The starting design is a nanobody (VHH) set against a DUF5872 domain-containing protein from a viral metagenome. All structures and binding effects described here come from computation, with no measurement behind them.

Target sequence: MPSRHTRKNTPWKGWNKQVPGTHQKTLMLKRCGKKCFLGSNKSFPICKKNTCTVSKKGVYAAYVRSRQYSSKGRKYKTIASKSRKMLLKM

Starting nanobody: QVQLQESGGGLVQAGGSLRLSCVASGRLSSTTIMVWFRQAPGKERKFVAAILGSIALYAESVKGRFTISRDNAKNTVHLQMNSLKPEDTAVYYCHSLDLRTMAEYWGKGTQVTVSS

Predicted starting complex, target first:
């Protein structure tokens, strides 16, 4: 189940250094608000670690992940659609 | 219409390497995501790697071992697979998605078999 508690700081080169950990997600939500998350409950983070800046690689990772899970719920289709629109603008 | 054709699959011993290629018959735009998926018998299709422009993403299970790359001049995407394991055995599918038009295409797949 791709929930907030299954994410790891993992092998996306370049993105690994920019993906927030669990503690950083909590701080990011407090400081930056929901603009840094495409899903509920701090899921699908898209900002660089320790910033309120949306990362193109973060949005791309969110798109790929949400497309993988699109059959598992409408929320993933919504996240895929939003991340697609963001990628086209960036 | 774009047609995708994979090549480079085969039988290899664990620890070995293979290089998959996917050639597109039509022009691929700069907003096209090229993706490798794989499917083992009786299992669902799983994400392996994707590339958009110069930005690559990998499944955790293949990081450090697989490299996706794209040759725009030849309309080709490659998947370099090193340090292969028996669990990498699957049919590998090339997939394209144009983010602007949402057009999607799939190749027919190429079999990769890794023996112990």
């Amino acid at each position: 189940m791709p929930s907030r508690h299954t994410r790891k700081n993992t092998p996306w080169k370049g993105w690994n250094k920019q993906v927030p950990g669990t503690h950083q997600k909590t701080l990011m939500l407090k400081r930056c608000g929901k603009k840094c998350f495409l899903g509920s409950n701090k899921s699908f983070p898209i900002c660089k670690k320790n910033t309120c800046t949306v990362s193109k690689k973060g949005v791309y990772a969110a798109y790929v992940r949400s497309r993988q899970y699109s059959s598992k719920g409408r929320k993933y289709k919504t996240i895929a659609s939003k991340s697609r629109k963001m990628l086209l603008k960036m | 219409q774009v047609q995708l054709q994979e090549s480079g699959g085969g039988l290899v011993q664990a620890g070995g390497s293979l290089r998959l290629s996917c050639v597109a018959s039509g022009r691929l735009s700069s907003t096209t995501i090229m993706v490798w998926f794989r499917q083992a018998p009786g299992k669902e299709r799983k994400f392996v790697a994707a590339i958009l422009g110069s930005i690559a993403l990998y499944a955790e299970s293949v990081k450090g071992r697989f490299t996706i790359s794209r040759d725009n001049a030849k309309n080709t995407v490659h998947l370099q697979m090193n340090s292969l394991k028996p669990e990498d055995t699957a049919v590998y599918y090339c997939h394209s998605l144009d983010l602007r038009t949402m057009a999607e295409y799939w190749g027919k797949g190429t079999q990769v078999t890794v023996s112990s």

Residues are numbered sequentially along each chain, without an antibody numbering scheme. The nanobody sits on a mostly helical face of the target. In CDR2, binder I55 and L57 lie along a stretch that includes target K57 and Y60, while I51 and L52 make backbone hydrogen bonds to Y60. In CDR1, I33 rests against target Y60 and Y63, and T31 against L88. In CDR3, L97 meets target Y63, L99 reaches Y63, L87 and L88, M102 leans on R84, and E104 forms a salt bridge with R67. Framework F47 touches target W12, V64 and Q68.

Each candidate is made from, and compared with, the best design so far, called the parent.

## Candidate 1: position 55

The mutation is I to L at position 55, in CDR2, and predicted affinity is higher. The isoleucine lies against target K56, K57 and Y60. Leucine gives up K57, keeps the other two, and adds a backbone hydrogen bond to Y60. The two side chains are isomers, but leucine branches farther from the main chain, which may let the loop settle closer to the tyrosine. This candidate becomes the parent.

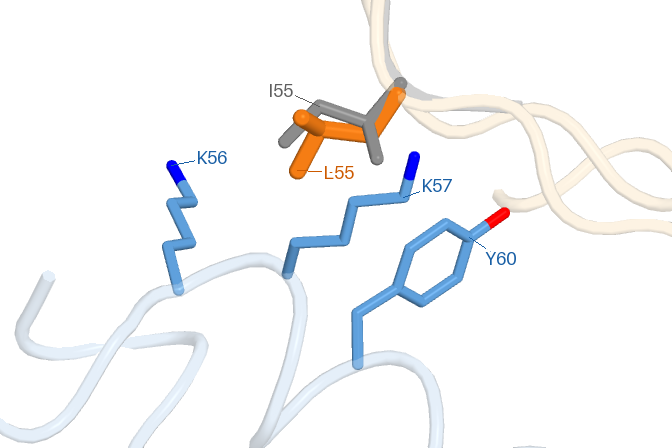
I to L at position 55 beside target K56, K57 and Y60, with the old side chain gray, the new one orange and the target's residues blue. Each close-up shows one of several predicted models, with close polar atoms joined by dashes; the text follows the consensus of the predictions, so the two can differ.

## Candidate 2: position 56

Changing A to P at position 56, in CDR2, lowers predicted affinity. The alanine only grazes target K57 and Y60, and the proline is just as marginal, near W12 and Y60. These contacts explain little, though proline's restricted backbone could be a cost. The parent stays.

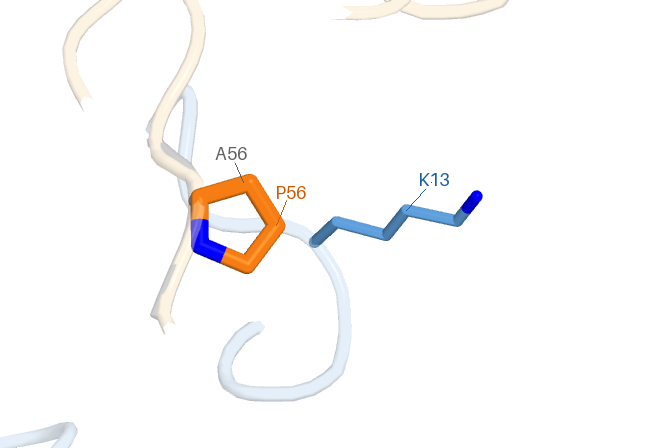
A to P at position 56 with target K13, the parent overlaid on the candidate's pose.

## Candidate 3: positions 55 and 97

This candidate combines L to W at position 55 with L to Y at position 97. Predicted affinity is far lower, and no reliable pose emerges. In the parent, L55 fits against target K56 and Y60, and L97 in CDR3 against Y63. Either larger ring might crowd its site, but their effects cannot be separated. Neither is kept.

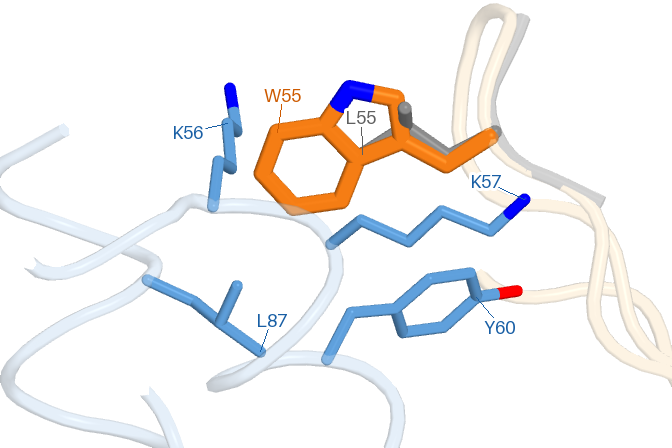
L to W at position 55, overlaid on the parent's pose near target K56, K57, Y60 and L87.

## Candidate 4: positions 56 and 102

With A to P at position 56 and M to E at position 102, predicted affinity is essentially unchanged. The proline merely brushes target Y60. In CDR3, glutamate retains methionine's contact with target R84 and adds a salt bridge to it. Since the proline alone is unfavorable in candidate 2, the new charge pair plausibly offsets its cost. The parent is retained.

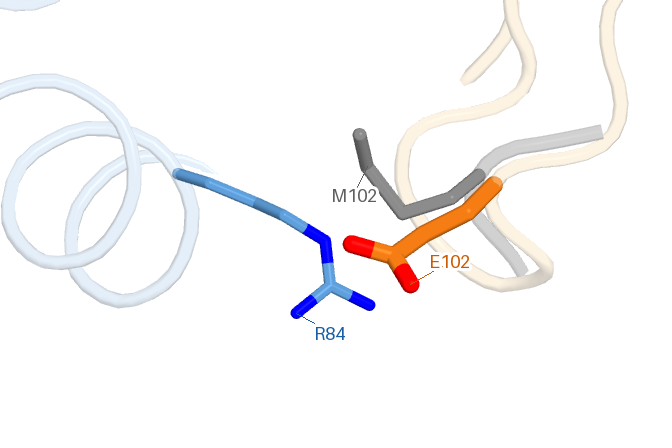
M to E at position 102 beside target R84, with the parent overlaid on the candidate's pose.

## Candidate 5: position 33

A single CDR1 mutation, I to R at position 33, gives much lower predicted affinity and leaves the binding pose uncertain. The isoleucine sits against two target tyrosines, Y60 and Y63. Arginine is longer and costly to strip of water, so it probably suits this aromatic patch poorly, especially on an already basic target. The parent keeps I33.

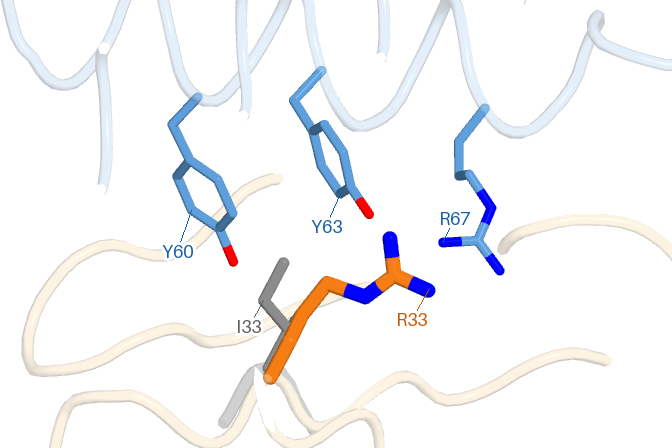
I to R at position 33, placed on the parent's pose among target Y60, Y63 and R67.

## Candidate 6: position 55

For L to F at position 55, predicted affinity falls sharply, and the complex cannot be modelled with confidence. Phenylalanine is hydrophobic like leucine, so the likely problem is shape. A broad, rigid ring may not fit against target K56 and Y60 while preserving the backbone hydrogen bond. L55 remains.

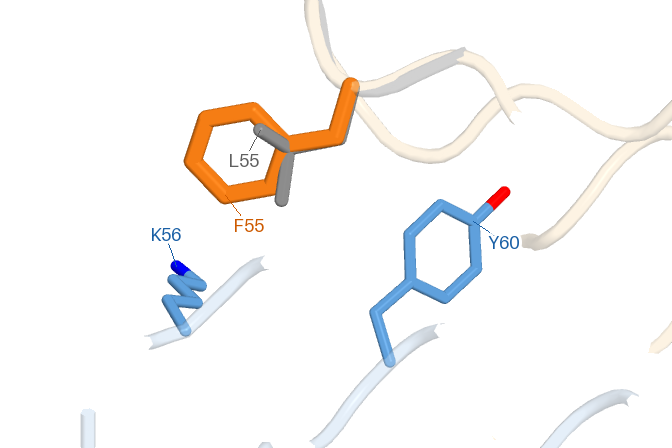
L to F at position 55, overlaid on the parent's pose beside target K56 and Y60.

## Candidate 7: positions 52, 55, 97 and 100

The mutations are L to V at position 52, L to R at 55, L to Q at 97 and R to G at 100. Together they lower predicted affinity greatly, with no dependable pose. The replaced leucines cover target K56, Y60 and Y63, and R100 makes a backbone hydrogen bond to R84. An arginine beside target K56 could be repelled, but any of the four may contribute. All are discarded.

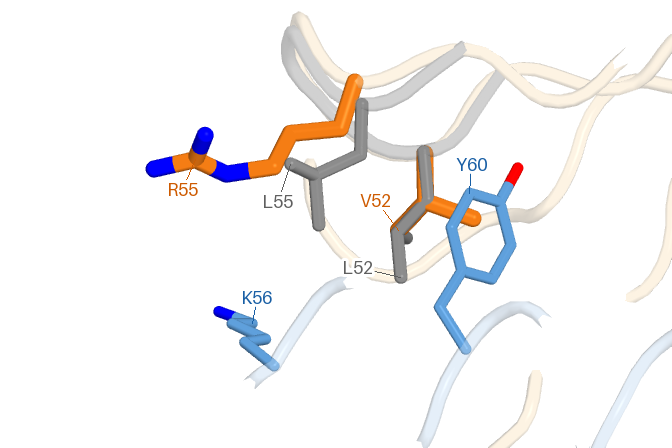
L to R at position 55 and L to V at 52, placed on the parent's pose near target K56 and Y60.

## Candidate 8: position 57

Predicted affinity is lower after L to R at position 57, in CDR2. Arginine touches the same target residues as leucine, Y60, A61 and V64, but the pose shifts. Binder L52 picks up target L87, while E104 loses its salt bridge with R67. Accommodating a long, charged side chain on this nonpolar patch seems to disturb the interface well beyond the mutation. The parent stands.

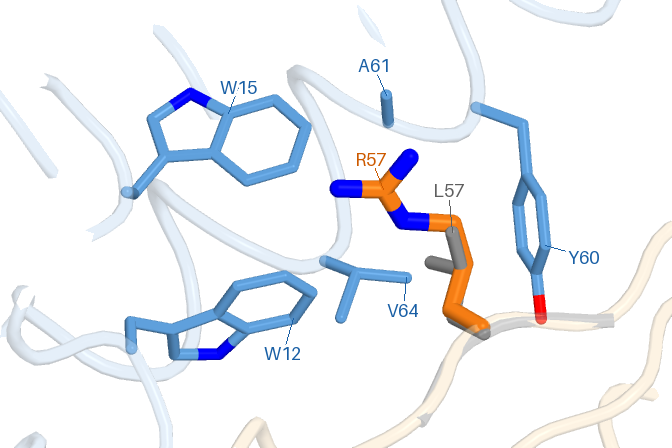
L to R at position 57 among target W12, W15, Y60, A61 and V64, with the parent overlaid on the candidate's pose.

## Candidate 9: positions 51, 55, 58 and 99

Here I changes to M at position 51, L to E at 55, Y to W at 58 and L to I at 99. The result is far lower predicted affinity and no convincing placement. In the parent, Y58 has no steady target contact, but I51 and L55 both hydrogen-bond to target Y60 through the backbone, and L99 spans Y63, L87 and L88. Glutamate might seem suited to the nearby target lysines, yet this combination cannot reveal its own effect. Nothing carries forward.

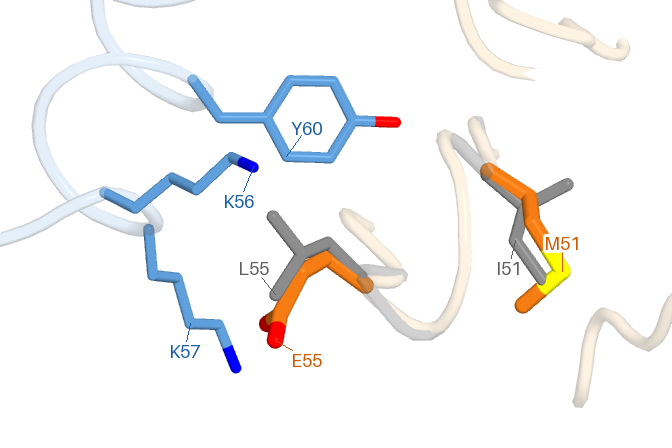
L to E at position 55 and I to M at 51, overlaid on the parent's pose near target K56, K57 and Y60.

## Candidate 10: positions 51, 52, 57 and 99

This set comprises I to D at position 51, L to K at 52, L to V at 57 and L to K at 99. Predicted affinity drops steeply, and the pose is unresolved. Three hydrophobic residues become charged, two beside target Y60 and one against Y63, L87 and L88, while the side chain covering A61 and V64 shrinks. Lost nonpolar packing is a reasonable explanation, though no single mutation can be blamed. The parent is unchanged.

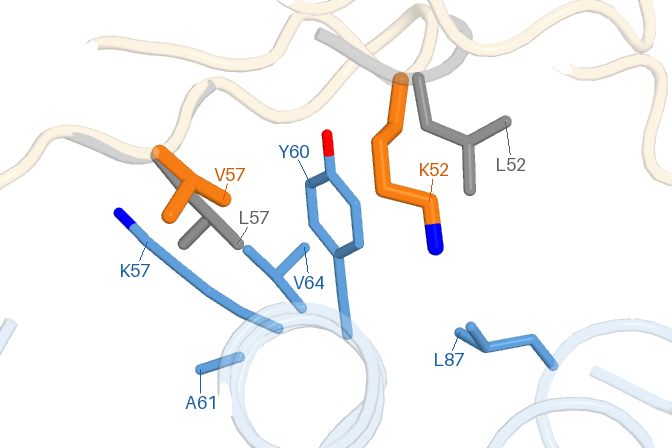
L to V at position 57 and L to K at 52, placed on the parent's pose near target K57, Y60, A61, V64 and L87.

## Candidate 11: positions 57 and 59

Pairing L to F at position 57 with A to D at position 59 yields much lower predicted affinity, without a trustworthy pose. Binder L57 lies on target Y60, A61 and V64, whereas A59 scarcely reaches M1. The ring may be too bulky, or the aspartate may unsettle CDR2 itself. Both are dropped.

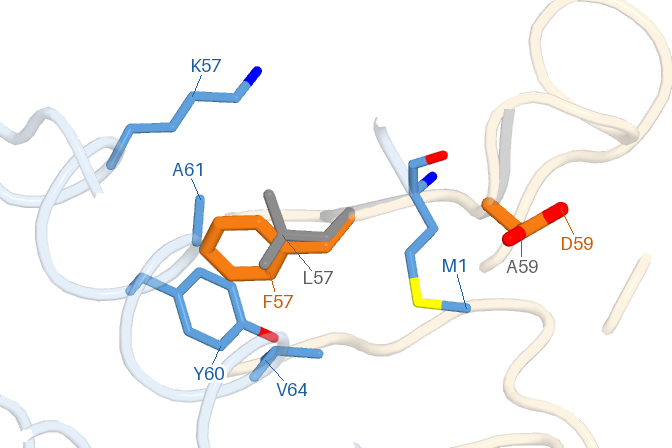
L to F at position 57 and A to D at 59, overlaid on the parent's pose with target M1, K57, Y60, A61 and V64.

## Candidate 12: positions 55, 57, 59 and 100

The candidate carries L to M at position 55, L to W at 57, A to W at 59 and R to N at 100. Its predicted affinity is far lower, and no pose is well supported. Both leucines flanking target Y60 are replaced, and CDR2 gains two tryptophans. Crowding is plausible, although the change at 100, whose backbone bonds to target R84, could also matter. The parent stays.

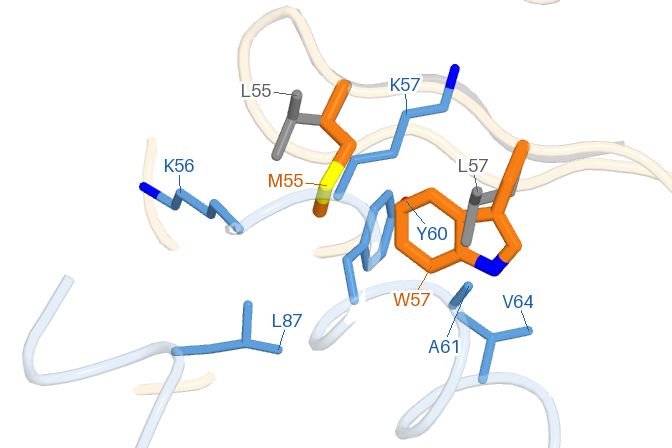
L to W at position 57 and L to M at 55, placed on the parent's pose near target K56, K57, Y60, A61, V64 and L87.

## Candidate 13: position 50

With A to V at position 50, in CDR2, predicted affinity is much lower and the nanobody finds no clear placement. The alanine makes a backbone hydrogen bond to target Y60. Valine adds just two methyl groups, but they branch right next to the main chain and may deny the tyrosine its close approach. A50 is kept.

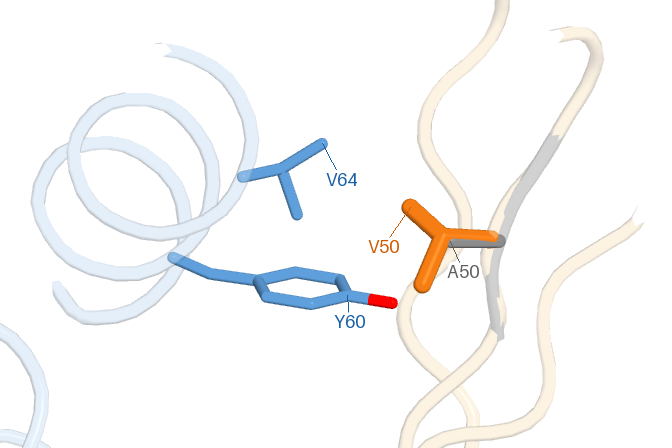
A to V at position 50, overlaid on the parent's pose beside target Y60 and V64.

## Candidate 14: positions 59 and 99

Combining A to W at position 59 with L to E at position 99 causes a large fall in predicted affinity, with the pose left in doubt. Although L99 makes a backbone hydrogen bond to target R84, its side chain contacts Y63, L87 and L88, which offer little to a carboxylate. The tryptophan's bulk is another possible cause. Neither mutation is adopted.

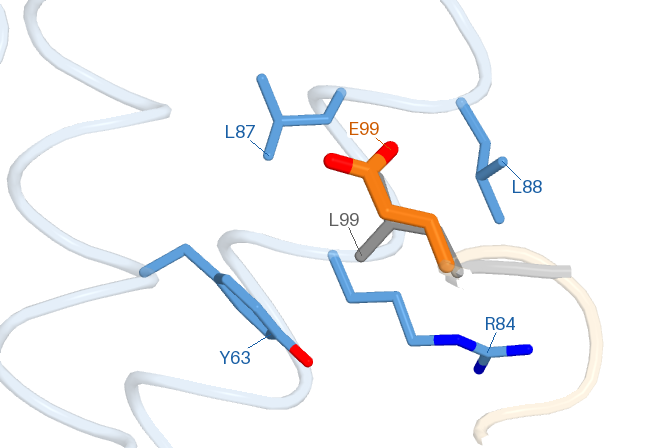
L to E at position 99, placed on the parent's pose among target Y63, R84, L87 and L88.

## Candidate 15: positions 31, 52, 56 and 97

The mutations are T to N at position 31, L to Y at 52, A to P at 56 and L to E at 97. Predicted affinity is higher. Binder N31 touches target L88 as threonine does, and P56 stays peripheral. Y52 preserves the packing and backbone hydrogen bond with target Y60 and extends to L87. E97 still lies against target Y63, but now also hydrogen-bonds to it and forms a salt bridge with R67. Elsewhere, binder L99 gains packing on R84, and R100 loses its backbone bond there.

The added contacts at 52 and 97 are attractive explanations, but this comparison isolates neither. All four mutations enter the new parent.

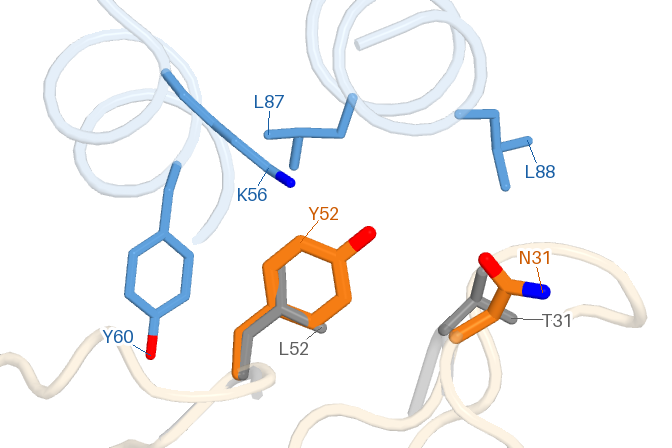
L to Y at position 52 and T to N at 31 near target K56, Y60, L87 and L88, with the parent overlaid on the candidate's pose.

## Candidate 16: positions 102 and 104

Two CDR3 mutations, M to E at position 102 and E to K at position 104, give higher predicted affinity. As in candidate 4, E102 adds a salt bridge to the existing contact with target R84. K104 gives up the salt bridge with target R67 and instead lies against that arginine, bringing like charges together. That looks unfavorable, but binder E97 already supplies R67 with a partner and may soften the cost. The lysine's own contribution is unknown. This candidate becomes the parent.

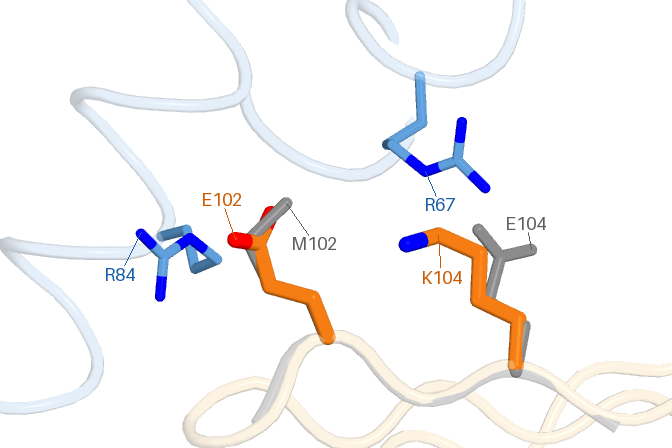
M to E at position 102 and E to K at 104 beside target R67 and R84, with the parent overlaid on the candidate's pose.

## Candidate 17: position 97

Changing E to L at position 97 restores the starting residue, and predicted affinity is lower. Leucine touches target R67 but can make neither the salt bridge to it nor the hydrogen bond to Y63. Binder N31 also loses target L88, and K104 loses its packing on R67. This single mutation supports a real role for the glutamate in the model, at least with lysine at 104. E97 stays.

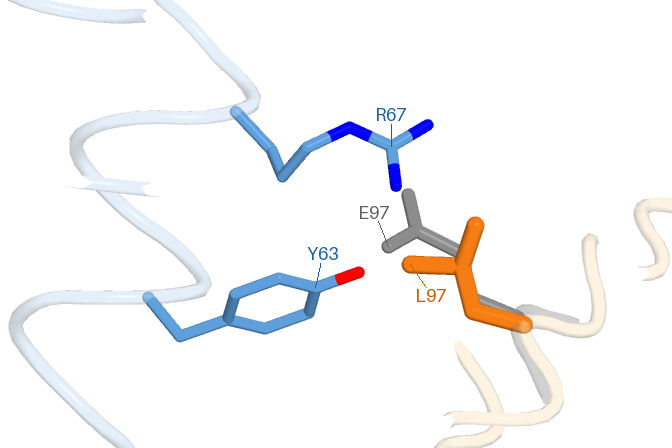
E to L at position 97 beside target Y63 and R67.

## What the predictions favor

The best design overall is candidate 16, which differs from the start by N31, Y52, L55, P56, E97, E102 and K104. Its predicted affinity is far higher than that of the starting design, and its interface is modelled with moderate confidence.

Final nanobody: QVQLQESGGGLVQAGGSLRLSCVASGRLSSNTIMVWFRQAPGKERKFVAAIYGSLPLYAESVKGRFTISRDNAKNTVHLQMNSLKPEDTAVYYCHSEDLRTEAKYWGKGTQVTVSS

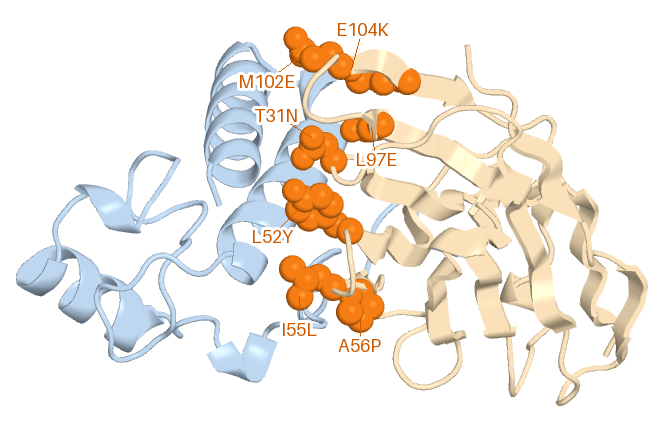
The final complex, with the target pale blue, the binder pale orange and side chains that differ from the start as orange spheres.

The predictions favor a close fit around target Y60, which receives backbone hydrogen bonds from binder A50, I51 and L55. Position 50 does best small, and the surrounding packing suits aliphatic side chains: isoleucine at 33 and leucine at 55 and 57. Tyrosine is accommodated at 52, where it reaches target K56, Y60 and L87. Binder L99 covers Y63, L87 and L88, though its replacements appear only in combinations.

Acidic side chains are favored where they can reach the target's arginines: glutamate at 97 for R67 and Y63, and probably at 102 for R84. N31, P56 and K104 arrive alongside other mutations and have no demonstrated benefit of their own.

The changes to avoid are arginine at 33 or 57, valine at 50 and phenylalanine at 55. More broadly, the predictions favor keeping added bulk and charge out of the snug positions around Y60, while offering negative charge to R67 and R84.